Side-chain swaps in an antibody against a DUF4911 protein

The target is a DUF4911 domain-containing protein from Desulfatibacillum: MECNLHKYRVDPREIHFIRFIMEACDHVAVVSTIDVKSGLISLSVPPDREEEAEEIMNSLGRSMFLDKLEDREQTP

The starting antibody Fv, with its heavy chain (HC) and light chain (LC) each numbered sequentially, is: VH: EVQLQQSGPELVKPGASVKISCKASGYTGTSYFTNWVKQSHGKSLEWIGNIFPELGFSSYNQKFKGKATLTVDKSSTTAYMELRSLTSEDSAVYYCTRLESPFMALFYWGQGTTLTVSS VL: DIVMTQSHKFMSTSVGDRVSITCKASQDVDDYFAWYQQKPGQSPKLLIYSASTRQTGVPDRFTGSGSGTDFTFTISSVQAEDLAVYYCQQLEELPFTFGGGTKLEIK

Predicted structure:
Amino acid sequence: MECNLHKYRVDPREIHFIRFIMEACDHVAVVSTIDVKSGLISLSVPPDREEEAEEIMNSLGRSMFLDKLEDREQTP
Amino acid sequence: EVQLQQSGPELVKPGASVKISCKASGYTGTSYFTNWVKQSHGKSLEWIGNIFPELGFSSYNQKFKGKATLTVDKSSTTAYMELRSLTSEDSAVYYCTRLESPFMALFYWGQGTTLTVSS
Amino acid sequence: DIVMTQSHKFMSTSVGDRVSITCKASQDVDDYFAWYQQKPGQSPKLLIYSASTRQTGVPDRFTGSGSGTDFTFTISSVQAEDLAVYYCQQLEELPFTFGGGTKLEIK
């Protein structure tokens, strides 16, 4: 299955809660921790769930530090 | 400070359905899940499932899929659990409880709703 | 599912004694772990979260320790009002699961 990756910087204390939310919201995304100390995570989201995942992250951003990072271009 | 008030005790016949309510008061300003827990007489606690009230998403312990349905009414800050096809094994005390970010623990508990399923 | 095992269902103690209650997880739960107290006729009450952090208002005599798979809850000087059942819980992964409980009796 091809999923899109979205990177975020979050408060490290929130990482487990964010993972829990994505599982509890019908597994809308798989959360991977890139760097626990800096709170760098990625969300692997199926193409047809992008709007739902964004809605969840926007909702969380109203109550916690959550900064979406731009994707980098891939070089061939 | 959050307080959770559950609906009163229920006495029902086998095969019926029941809907238990859990109304929240108070405000913390954090994201949270409403969780439901079963306690059978003389037995431990079992997690039934939870619901993210803000968006209405729910998840279930596999043991309770088909038995329990979780919903919310955001306008009244009330969560509901419906239990269907009741049997004597469903007789228990049911708690609503709240998990709030960033901490993984059940911080607030309702007073419990006693369900008795009797012929 | 992660199985949480409290090896003692009952423990007897006296006022003023030190008591420890143990809980073992069937797999690593890091510190996503909590202790609850349930007094007769009451709802469970959170005492310890994140394995070792006391909830607001919980007396200093209650402590939690451990991480991973082995956890201990200690009451340093038992009081009469500590008569209750104590439950552990993991919150590392769904479904969240509880230990079977340890009933503390005051003799």
């Amino acid at each position: 299955m091809e999923c899109n990756l979205h990177k975020y910087r979050v408060d490290p204390r929130e990482i487990h809660f964010i993972r829990f939310i994505m599982e509890a919201c019908d597994h809308v995304a798989v959360v991977s921790t890139i760097d626990v100390k800096s709170g760098l995570i990625s969300l692997s989201v199926p193409p047809d769930r992008e709007e739902e995942a964004e809605e969840i992250m926007n909702s969380l951003g109203r109550s916690m530090f959550l900064d979406k990072l731009e994707d980098r271009e891939q070089t061939p | 400070e959050v307080q959770l008030q559950q609906s009163g005790p229920e006495l029902v016949k086998p095969g019926a359905s029941v809907k238990i309510s859990c109304k929240a008061s108070g405000y913390t300003g954090t994201s949270y899940f409403t969780n439901w827990v079963k306690q059978s007489h003389g037995k431990s606690l079992e997690w039934i499932g939870n619901i993210f009230p803000e968006l209405g998403f729910s998840s279930y312990n596999q043991k309770f899929k088909g038995k329990a349905t979780l919903t919310v009414d955001k306008s009244s800050t009330t969560a509901y659990m419906e239990l269907r096809s009741l049997t004597s094994e469903d007789s228990a005390v049911y708690y609503c409880t709240r998990l709030e970010s960033p901490f993984m623990a059940l911080f607030y508990w309702g007073q419990g709703t006693t369900l008795t399923v009797s012929s | 599912d992660i199985v949480m095992t409290q090896s003692h269902k009952f423990m007897s103690t006296s006022v003023g004694d030190r008591v420890s209650i143990t809980c073992k997880a069937s797999q690593d739960v890091d510190d996503y772990f909590a202790w609850y107290q349930q007094k007769p006729g009451q709802s469970p009450k959170l005492l310890i979260y994140s394995a070792s952090t006391r909830q607001t208002g919980v007396p200093d005599r209650f402590t939690g320790s451990g991480s991973g798979t082995d956890f201990t809850f200690t009451i340093s000087s038992v009081q009469a009002e500590d008569l209750a059942v104590y439950y552990c819980q993991q919150l590392e992964e769904l479904p969240f699961t509880f230990g079977g409980g340890t009933k503390l009796e005051i003799k």

All structures and binding effects here are computed predictions, and none has been tested experimentally.

The first candidate makes two swaps in the starting design, our template: HC Ser101→Gln and LC Tyr32→Phe. Predicted affinity is lower. In the template, HC Ser101 rests against target Phe17 and LC Tyr32 against target His16. The swaps lengthen one side chain and strip a hydroxyl from the other, but the candidate cannot be placed reliably on the target, so its contacts are unknown.

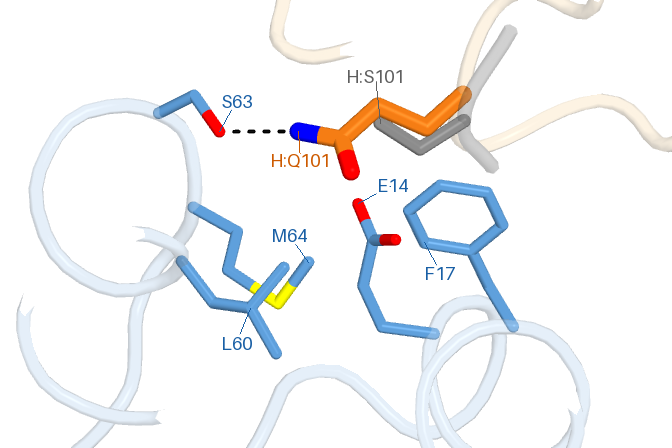
HC Ser101→Gln near target Glu14 and Phe17, with the old side chain gray, the new one orange and target residues blue. These views use one predicted model apiece and draw its polar contacts as dashes; a bond that most other predictions lack is treated as absent in the text.

With HC Phe57→Leu and HC Ser59→Lys, the antibody is predicted to bind worse. These CDR-H2 positions originally touch target Cys25 and Ile56, and target Ala24, respectively. A long, charged lysine may be awkward beside that alanine, though the modeled complex is too uncertain to show it.

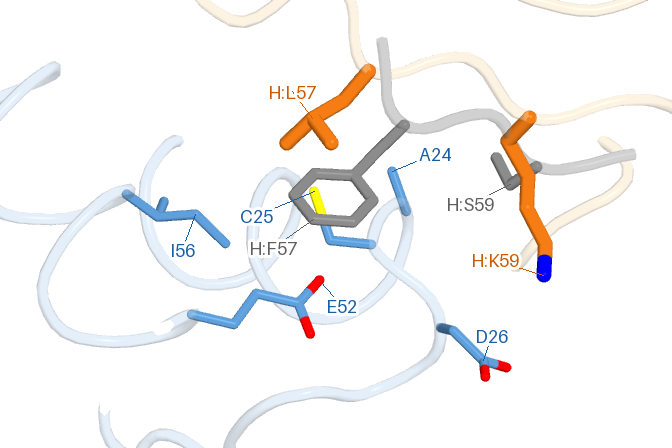
HC Phe57→Leu and HC Ser59→Lys with target Ala24, Cys25 and Ile56.

Pairing HC Phe52→Leu with LC Tyr32→Ile gives much lower predicted affinity. Both swaps replace flat rings with branched aliphatic groups, one at target Ile21 and the other at target His16. Lost ring packing is a plausible cause, but no dependable binding arrangement emerges.

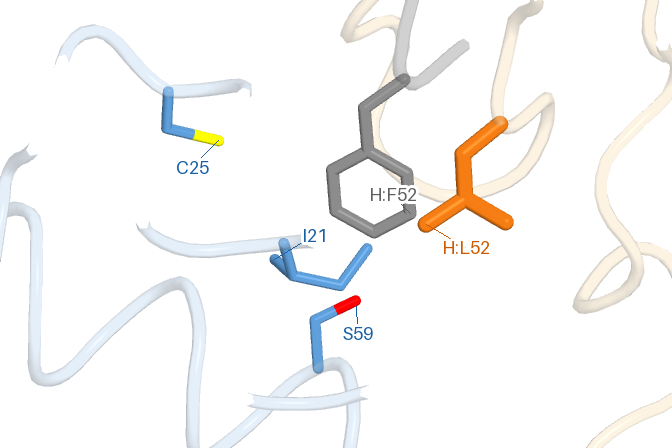
HC Phe52→Leu with target Ile21, Cys25 and Ser59.

Next come HC Leu99→Ile and LC Leu94→Met, which leave predicted affinity about the same. HC Ile99 keeps target Phe17 and adds Phe20, while LC Met94 keeps target Phe20 and Ala24 and reaches Glu23. However, HC Ser31 and HC Phe33 both slip off target Phe17. Gains and losses may cancel, and the template stays.

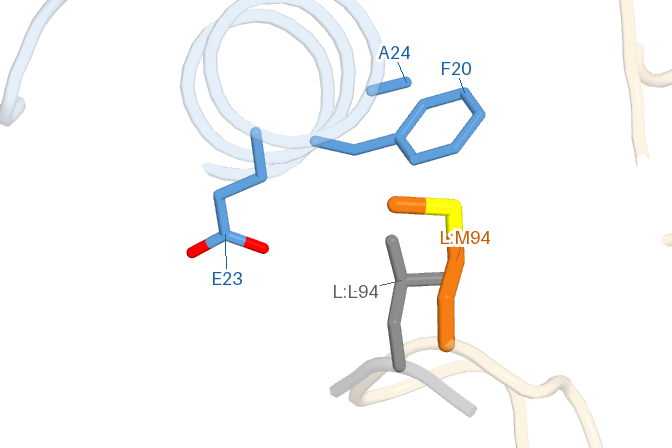
LC Leu94→Met with target Phe20, Glu23 and Ala24.

A candidate carrying HC Leu55→Phe and HC Phe57→Gly is predicted to bind much better. The new ring at HC 55 retains the leucine's contacts with target Glu55 and Ile56 and extends to target Ser59. HC Gly57 gives up packing against target Cys25 and Ile56 and only grazes the surface. Moving the bulk within CDR-H2 may let the loop settle more comfortably, although neither swap can be credited alone. Both enter the template.

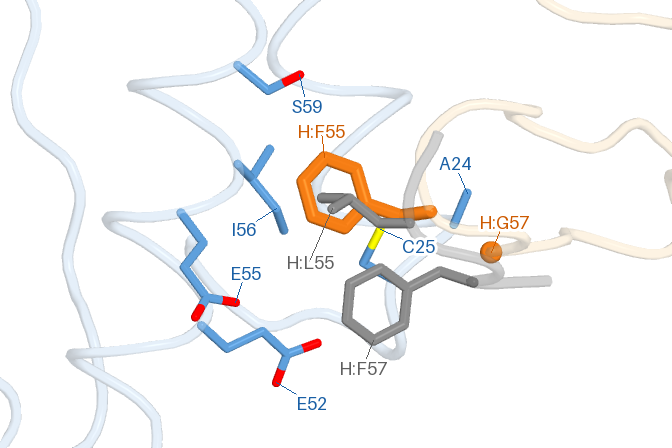
HC Leu55→Phe and HC Phe57→Gly with target Ala24, Cys25, Glu55, Ile56 and Ser59.

HC Gly57→Met together with HC Phe103→Tyr lowers predicted affinity sharply. The methionine packs against target Cys25, and the tyrosine turns a glancing contact with target Arg13 into a hydrogen bond. Yet HC Ser31 loses target Phe17 and Ser63, and HC Phe52 loses target Ile21. The new contacts seem to come at the expense of the fit elsewhere.

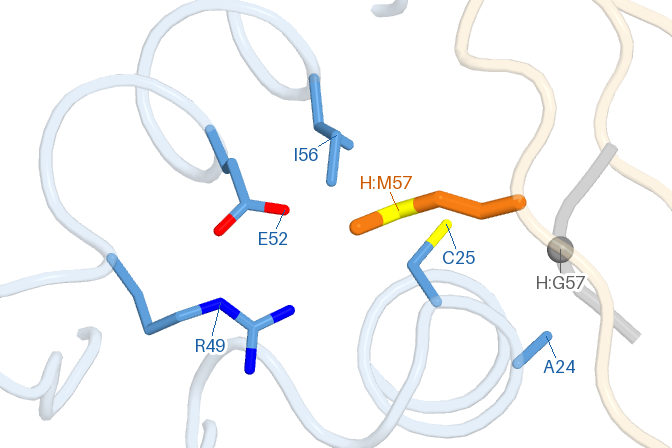
HC Gly57→Met with target Ala24, Cys25 and Ile56.

When HC Phe52→Arg is combined with HC Ser101→Pro, the antibody is predicted to bind far worse. HC Phe52 had been lying against target Ile21 and Leu60, a nonpolar patch that probably suits a charge poorly. Proline could also distort CDR-H3 beside target Phe17. Both ideas remain inferences, since the model finds no convincing placement.

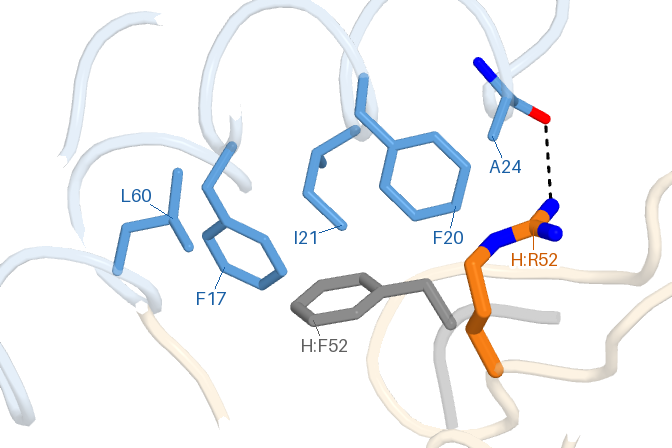
HC Phe52→Arg with target Phe17, Ile21 and Leu60.

Predicted affinity is much lower with HC Ser101→Ala and LC Phe96→Tyr. One swap removes a hydroxyl next to target Phe17, and the other adds one where the LC ring meets target Phe20. Burying an unpartnered hydroxyl can be costly, but the structure is too doubtful to explain the drop.

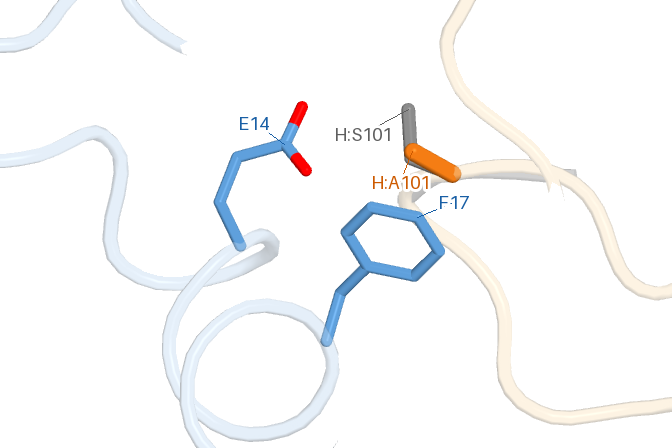
HC Ser101→Ala with target Glu14 and Phe17.

The pair HC Phe55→Asn and LC Leu94→Ile produces little change in predicted affinity. The asparagine only brushes target Cys25 and Ile56, and the salt bridge from HC Glu54 to target Arg62 disappears. LC Ile94 still meets target Phe20, and HC Phe103 gains packing against target Arg13. The template is kept, but the result suggests that a ring at HC 55 is not essential.

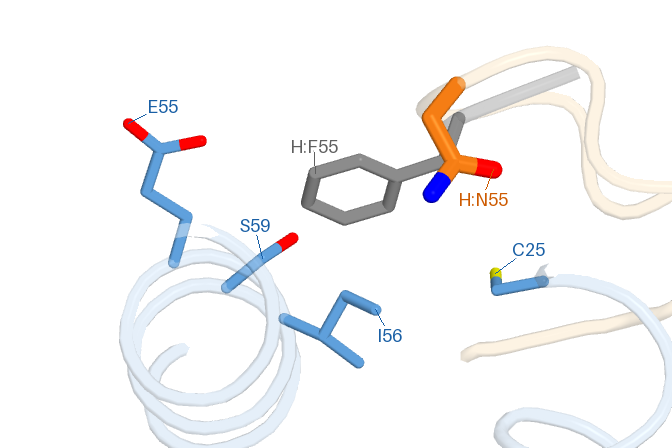
HC Phe55→Asn with target Cys25, Glu55, Ile56 and Ser59.

With HC Ser31→Pro and HC Ser59→Asn, predicted affinity is higher. In CDR-H1, proline gives up the serine's hydrogen bond to target Ser63 but packs against target Phe17, Leu60 and Ser63, bridging two helical stretches. HC Asn59 hydrogen-bonds to the backbone of target Phe20 and Ala24, where serine hardly made contact. Together these may outweigh the loss of the salt bridge between HC Glu54 and target Arg62. Both swaps are carried forward.

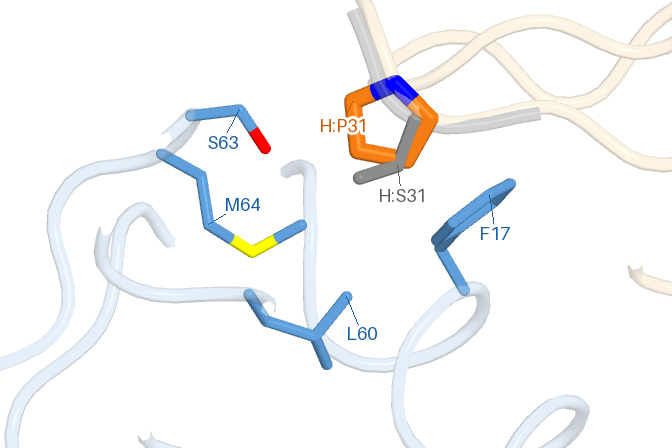
HC Ser31→Pro with target Phe17, Leu60, Ser63 and Met64.

The candidate with HC Ser101→Arg and HC Pro102→Tyr is predicted to bind worse. The arginine keeps target Phe17, forms a salt bridge with target Glu14 and reaches target Ser63 and Met64. Tyrosine covers target Arg13 and Glu14, as proline did. Meanwhile HC Leu99 loses target Phe17 and HC Phe103 loses target Arg13, so the extra bulk may be displacing its CDR-H3 neighbors.

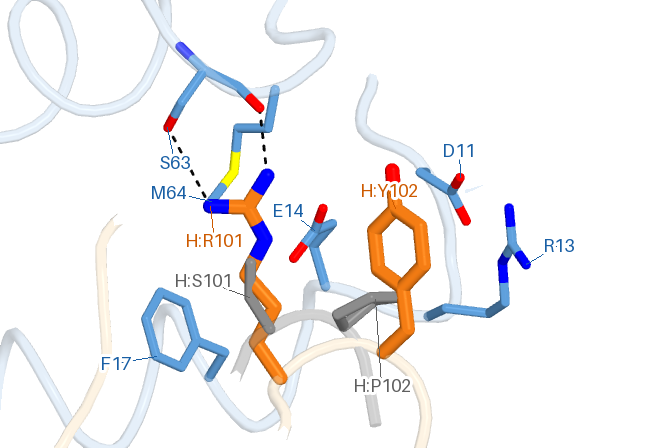
HC Ser101→Arg and HC Pro102→Tyr with target Arg13, Glu14, Phe17, Ser63 and Met64.

Introducing HC Glu54→Leu and HC Phe55→Leu lowers predicted affinity. HC Leu55 touches target Cys25 and Ile56 just as the ring did, but HC Leu54 cannot replace the glutamate's hydrogen bond to target Ser59 and scarcely reaches it. That missing bond is a likely contributor, though the swaps are not separated.

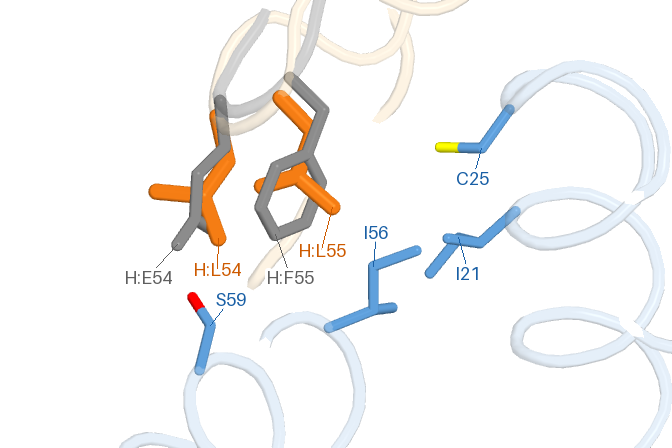
HC Glu54→Leu and HC Phe55→Leu with target Ile21, Cys25, Ile56 and Ser59.

After HC Phe52→Tyr and HC Pro102→Gly, the antibody is predicted to bind better. Tyrosine preserves the ring's packing against target Phe17 and Ile21. Glycine gives up proline's packing against target Arg13 and Glu14 and makes a backbone hydrogen bond to target Glu14. Unlike proline, it has a backbone NH and plenty of flexibility, which may help the loop approach. The template takes both swaps.

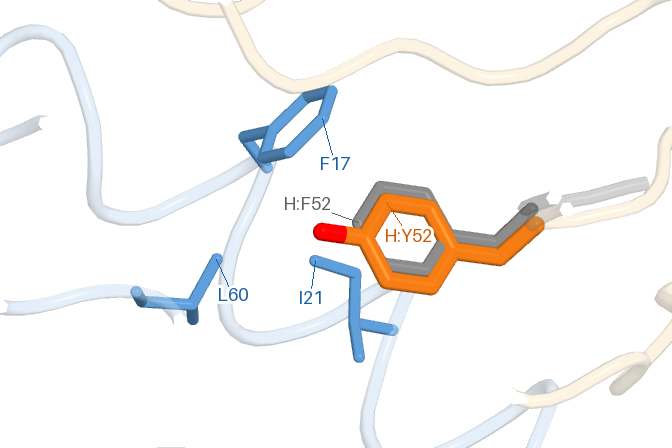
HC Phe52→Tyr with target Phe17, Ile21 and Leu60.

On this template, HC Ser101→Arg with LC Leu94→Phe yields lower predicted affinity. Arginine again pairs with target Glu14 while touching target Phe17 and Met64, and LC Phe94 adds target Glu23 to the existing Phe20 contact. HC Phe103 again loses target Arg13. Otherwise, the largely richer contacts do little to explain the decline.

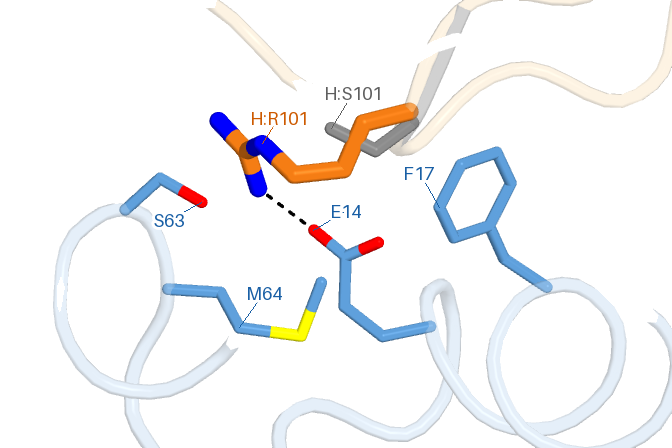
HC Ser101→Arg with target Glu14, Phe17, Ser63 and Met64.

Predicted affinity is lower for HC Pro31→Leu plus HC Gly102→Tyr. Leucine touches the same target residues as proline: Phe17, Leu60 and Ser63. Tyrosine packs against and hydrogen-bonds to target Arg13, but the backbone bond to target Glu14 is gone and HC Phe103 no longer packs against Arg13. The tyrosine may simply be taking over its neighbor's partner.

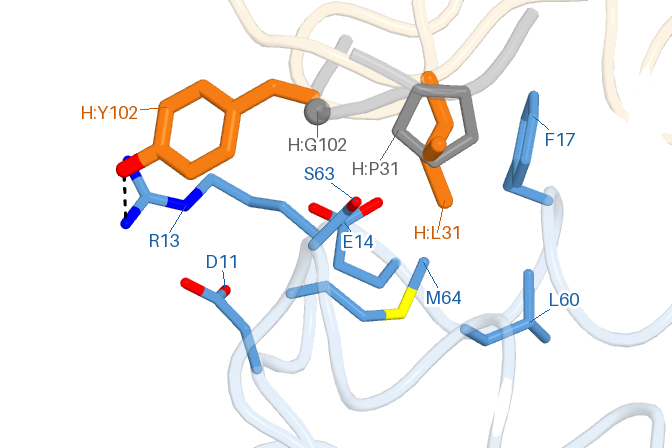
HC Pro31→Leu and HC Gly102→Tyr with target Arg13, Glu14, Phe17, Leu60 and Ser63.

Combining HC Ser101→Arg and HC Gly102→Tyr gives an antibody predicted to bind worse. Arginine forms its salt bridge with target Glu14, and tyrosine lies against target Arg13 and Glu14 without glycine's backbone bond. HC Pro31 loses target Leu60, and HC Phe103 loses target Arg13. Large side chains here again appear to disturb the surrounding fit.

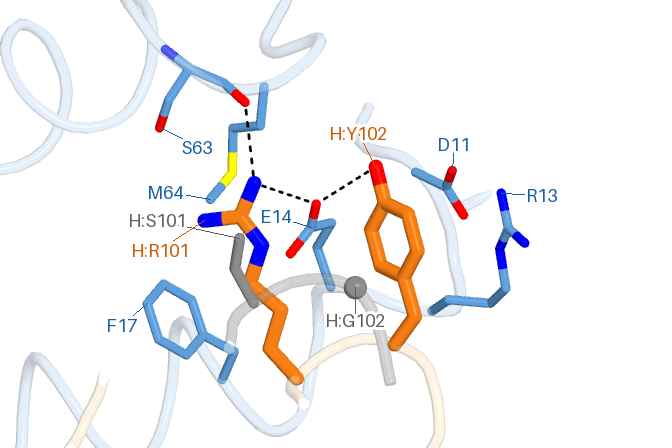
HC Ser101→Arg and HC Gly102→Tyr with target Arg13, Glu14, Phe17 and Ser63.

Swapping a tyrosine in each chain, HC Tyr32→Asn and LC Tyr32→Leu, makes predicted affinity much lower. HC 32 only skims target Phe17 before and after. LC Leu32 still packs against target His16 but cannot supply the tyrosine's hydrogen bond to it. HC Pro31 also loses target Phe17 and Leu60, suggesting a disturbance in CDR-H1 as well.

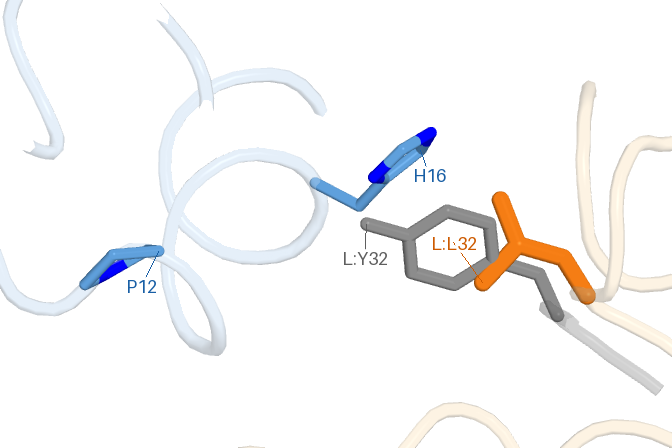
LC Tyr32→Leu with target Pro12 and His16.

With HC Phe33→Pro and LC Tyr32→His, the design is predicted to bind far worse. HC Phe33 spans target Phe17, Phe20 and Ile21, whereas proline reaches only Phe17. LC His32 stays against target His16 but lacks the hydrogen bond. New contacts from HC Tyr32 to target Glu14 and Phe17 apparently cannot make up for these losses.

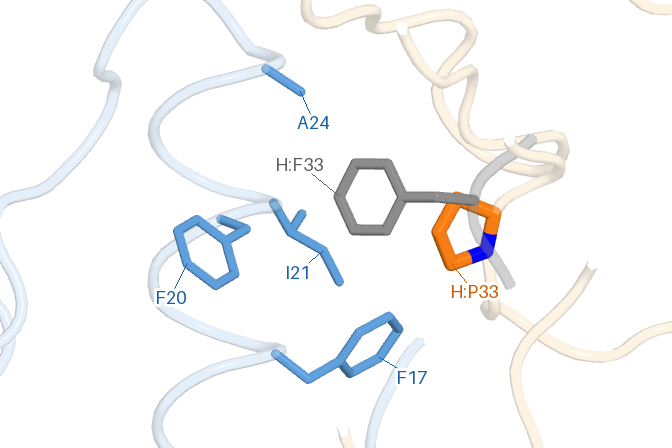
HC Phe33→Pro with target Phe17, Phe20, Ile21 and Ala24.

The best design overall carries HC Ser31→Pro, Phe52→Tyr, Leu55→Phe, Phe57→Gly, Ser59→Asn and Pro102→Gly, with the LC unchanged. Its interface is modeled with confidence, and it is predicted to bind much better than the start.

Its sequence is: VH: EVQLQQSGPELVKPGASVKISCKASGYTGTPYFTNWVKQSHGKSLEWIGNIYPEFGGSNYNQKFKGKATLTVDKSSTTAYMELRSLTSEDSAVYYCTRLESGFMALFYWGQGTTLTVSS VL: DIVMTQSHKFMSTSVGDRVSITCKASQDVDDYFAWYQQKPGQSPKLLIYSASTRQTGVPDRFTGSGSGTDFTFTISSVQAEDLAVYYCQQLEELPFTFGGGTKLEIK

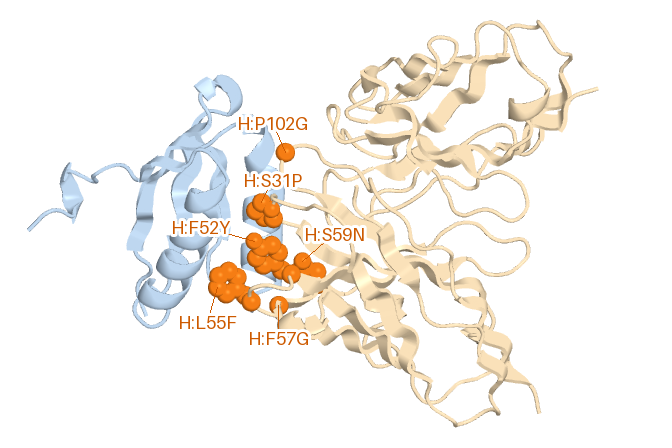
The final complex, with the target pale blue, the antibody pale orange and side chains that differ from the start as orange spheres.

Because swaps come in pairs, the preferences at single positions are inferences. The predictions favor covering the target's hydrophobic helical face of Phe17, Phe20 and Ile21 with aromatic rings at HC 33, HC 52 and LC 96, supported by nonpolar HC Met104 and LC Leu94. Proline at HC 31 links this face to target Leu60 and Ser63. HC Phe55 covers target Cys25 and Ile56, though its ring appears replaceable.

Around that core, the predictions favor well-placed hydrogen bonds: LC Tyr32 and LC Glu92 to target His16, HC Glu54 to target Ser59, HC Asn59 to the backbone of target Phe20 and Ala24, and the HC Gly102 backbone to target Glu14. They also favor keeping the loops slim, with glycine at HC 57 and HC 102 and serine at HC 101.

They argue against removing the rings at HC 33 or HC 52, replacing LC Tyr32, or adding bulk at HC 57, HC 101 or HC 102. Even a new salt bridge to target Glu14 never accompanies higher predicted affinity, so each added contact should be weighed against what its neighbors lose.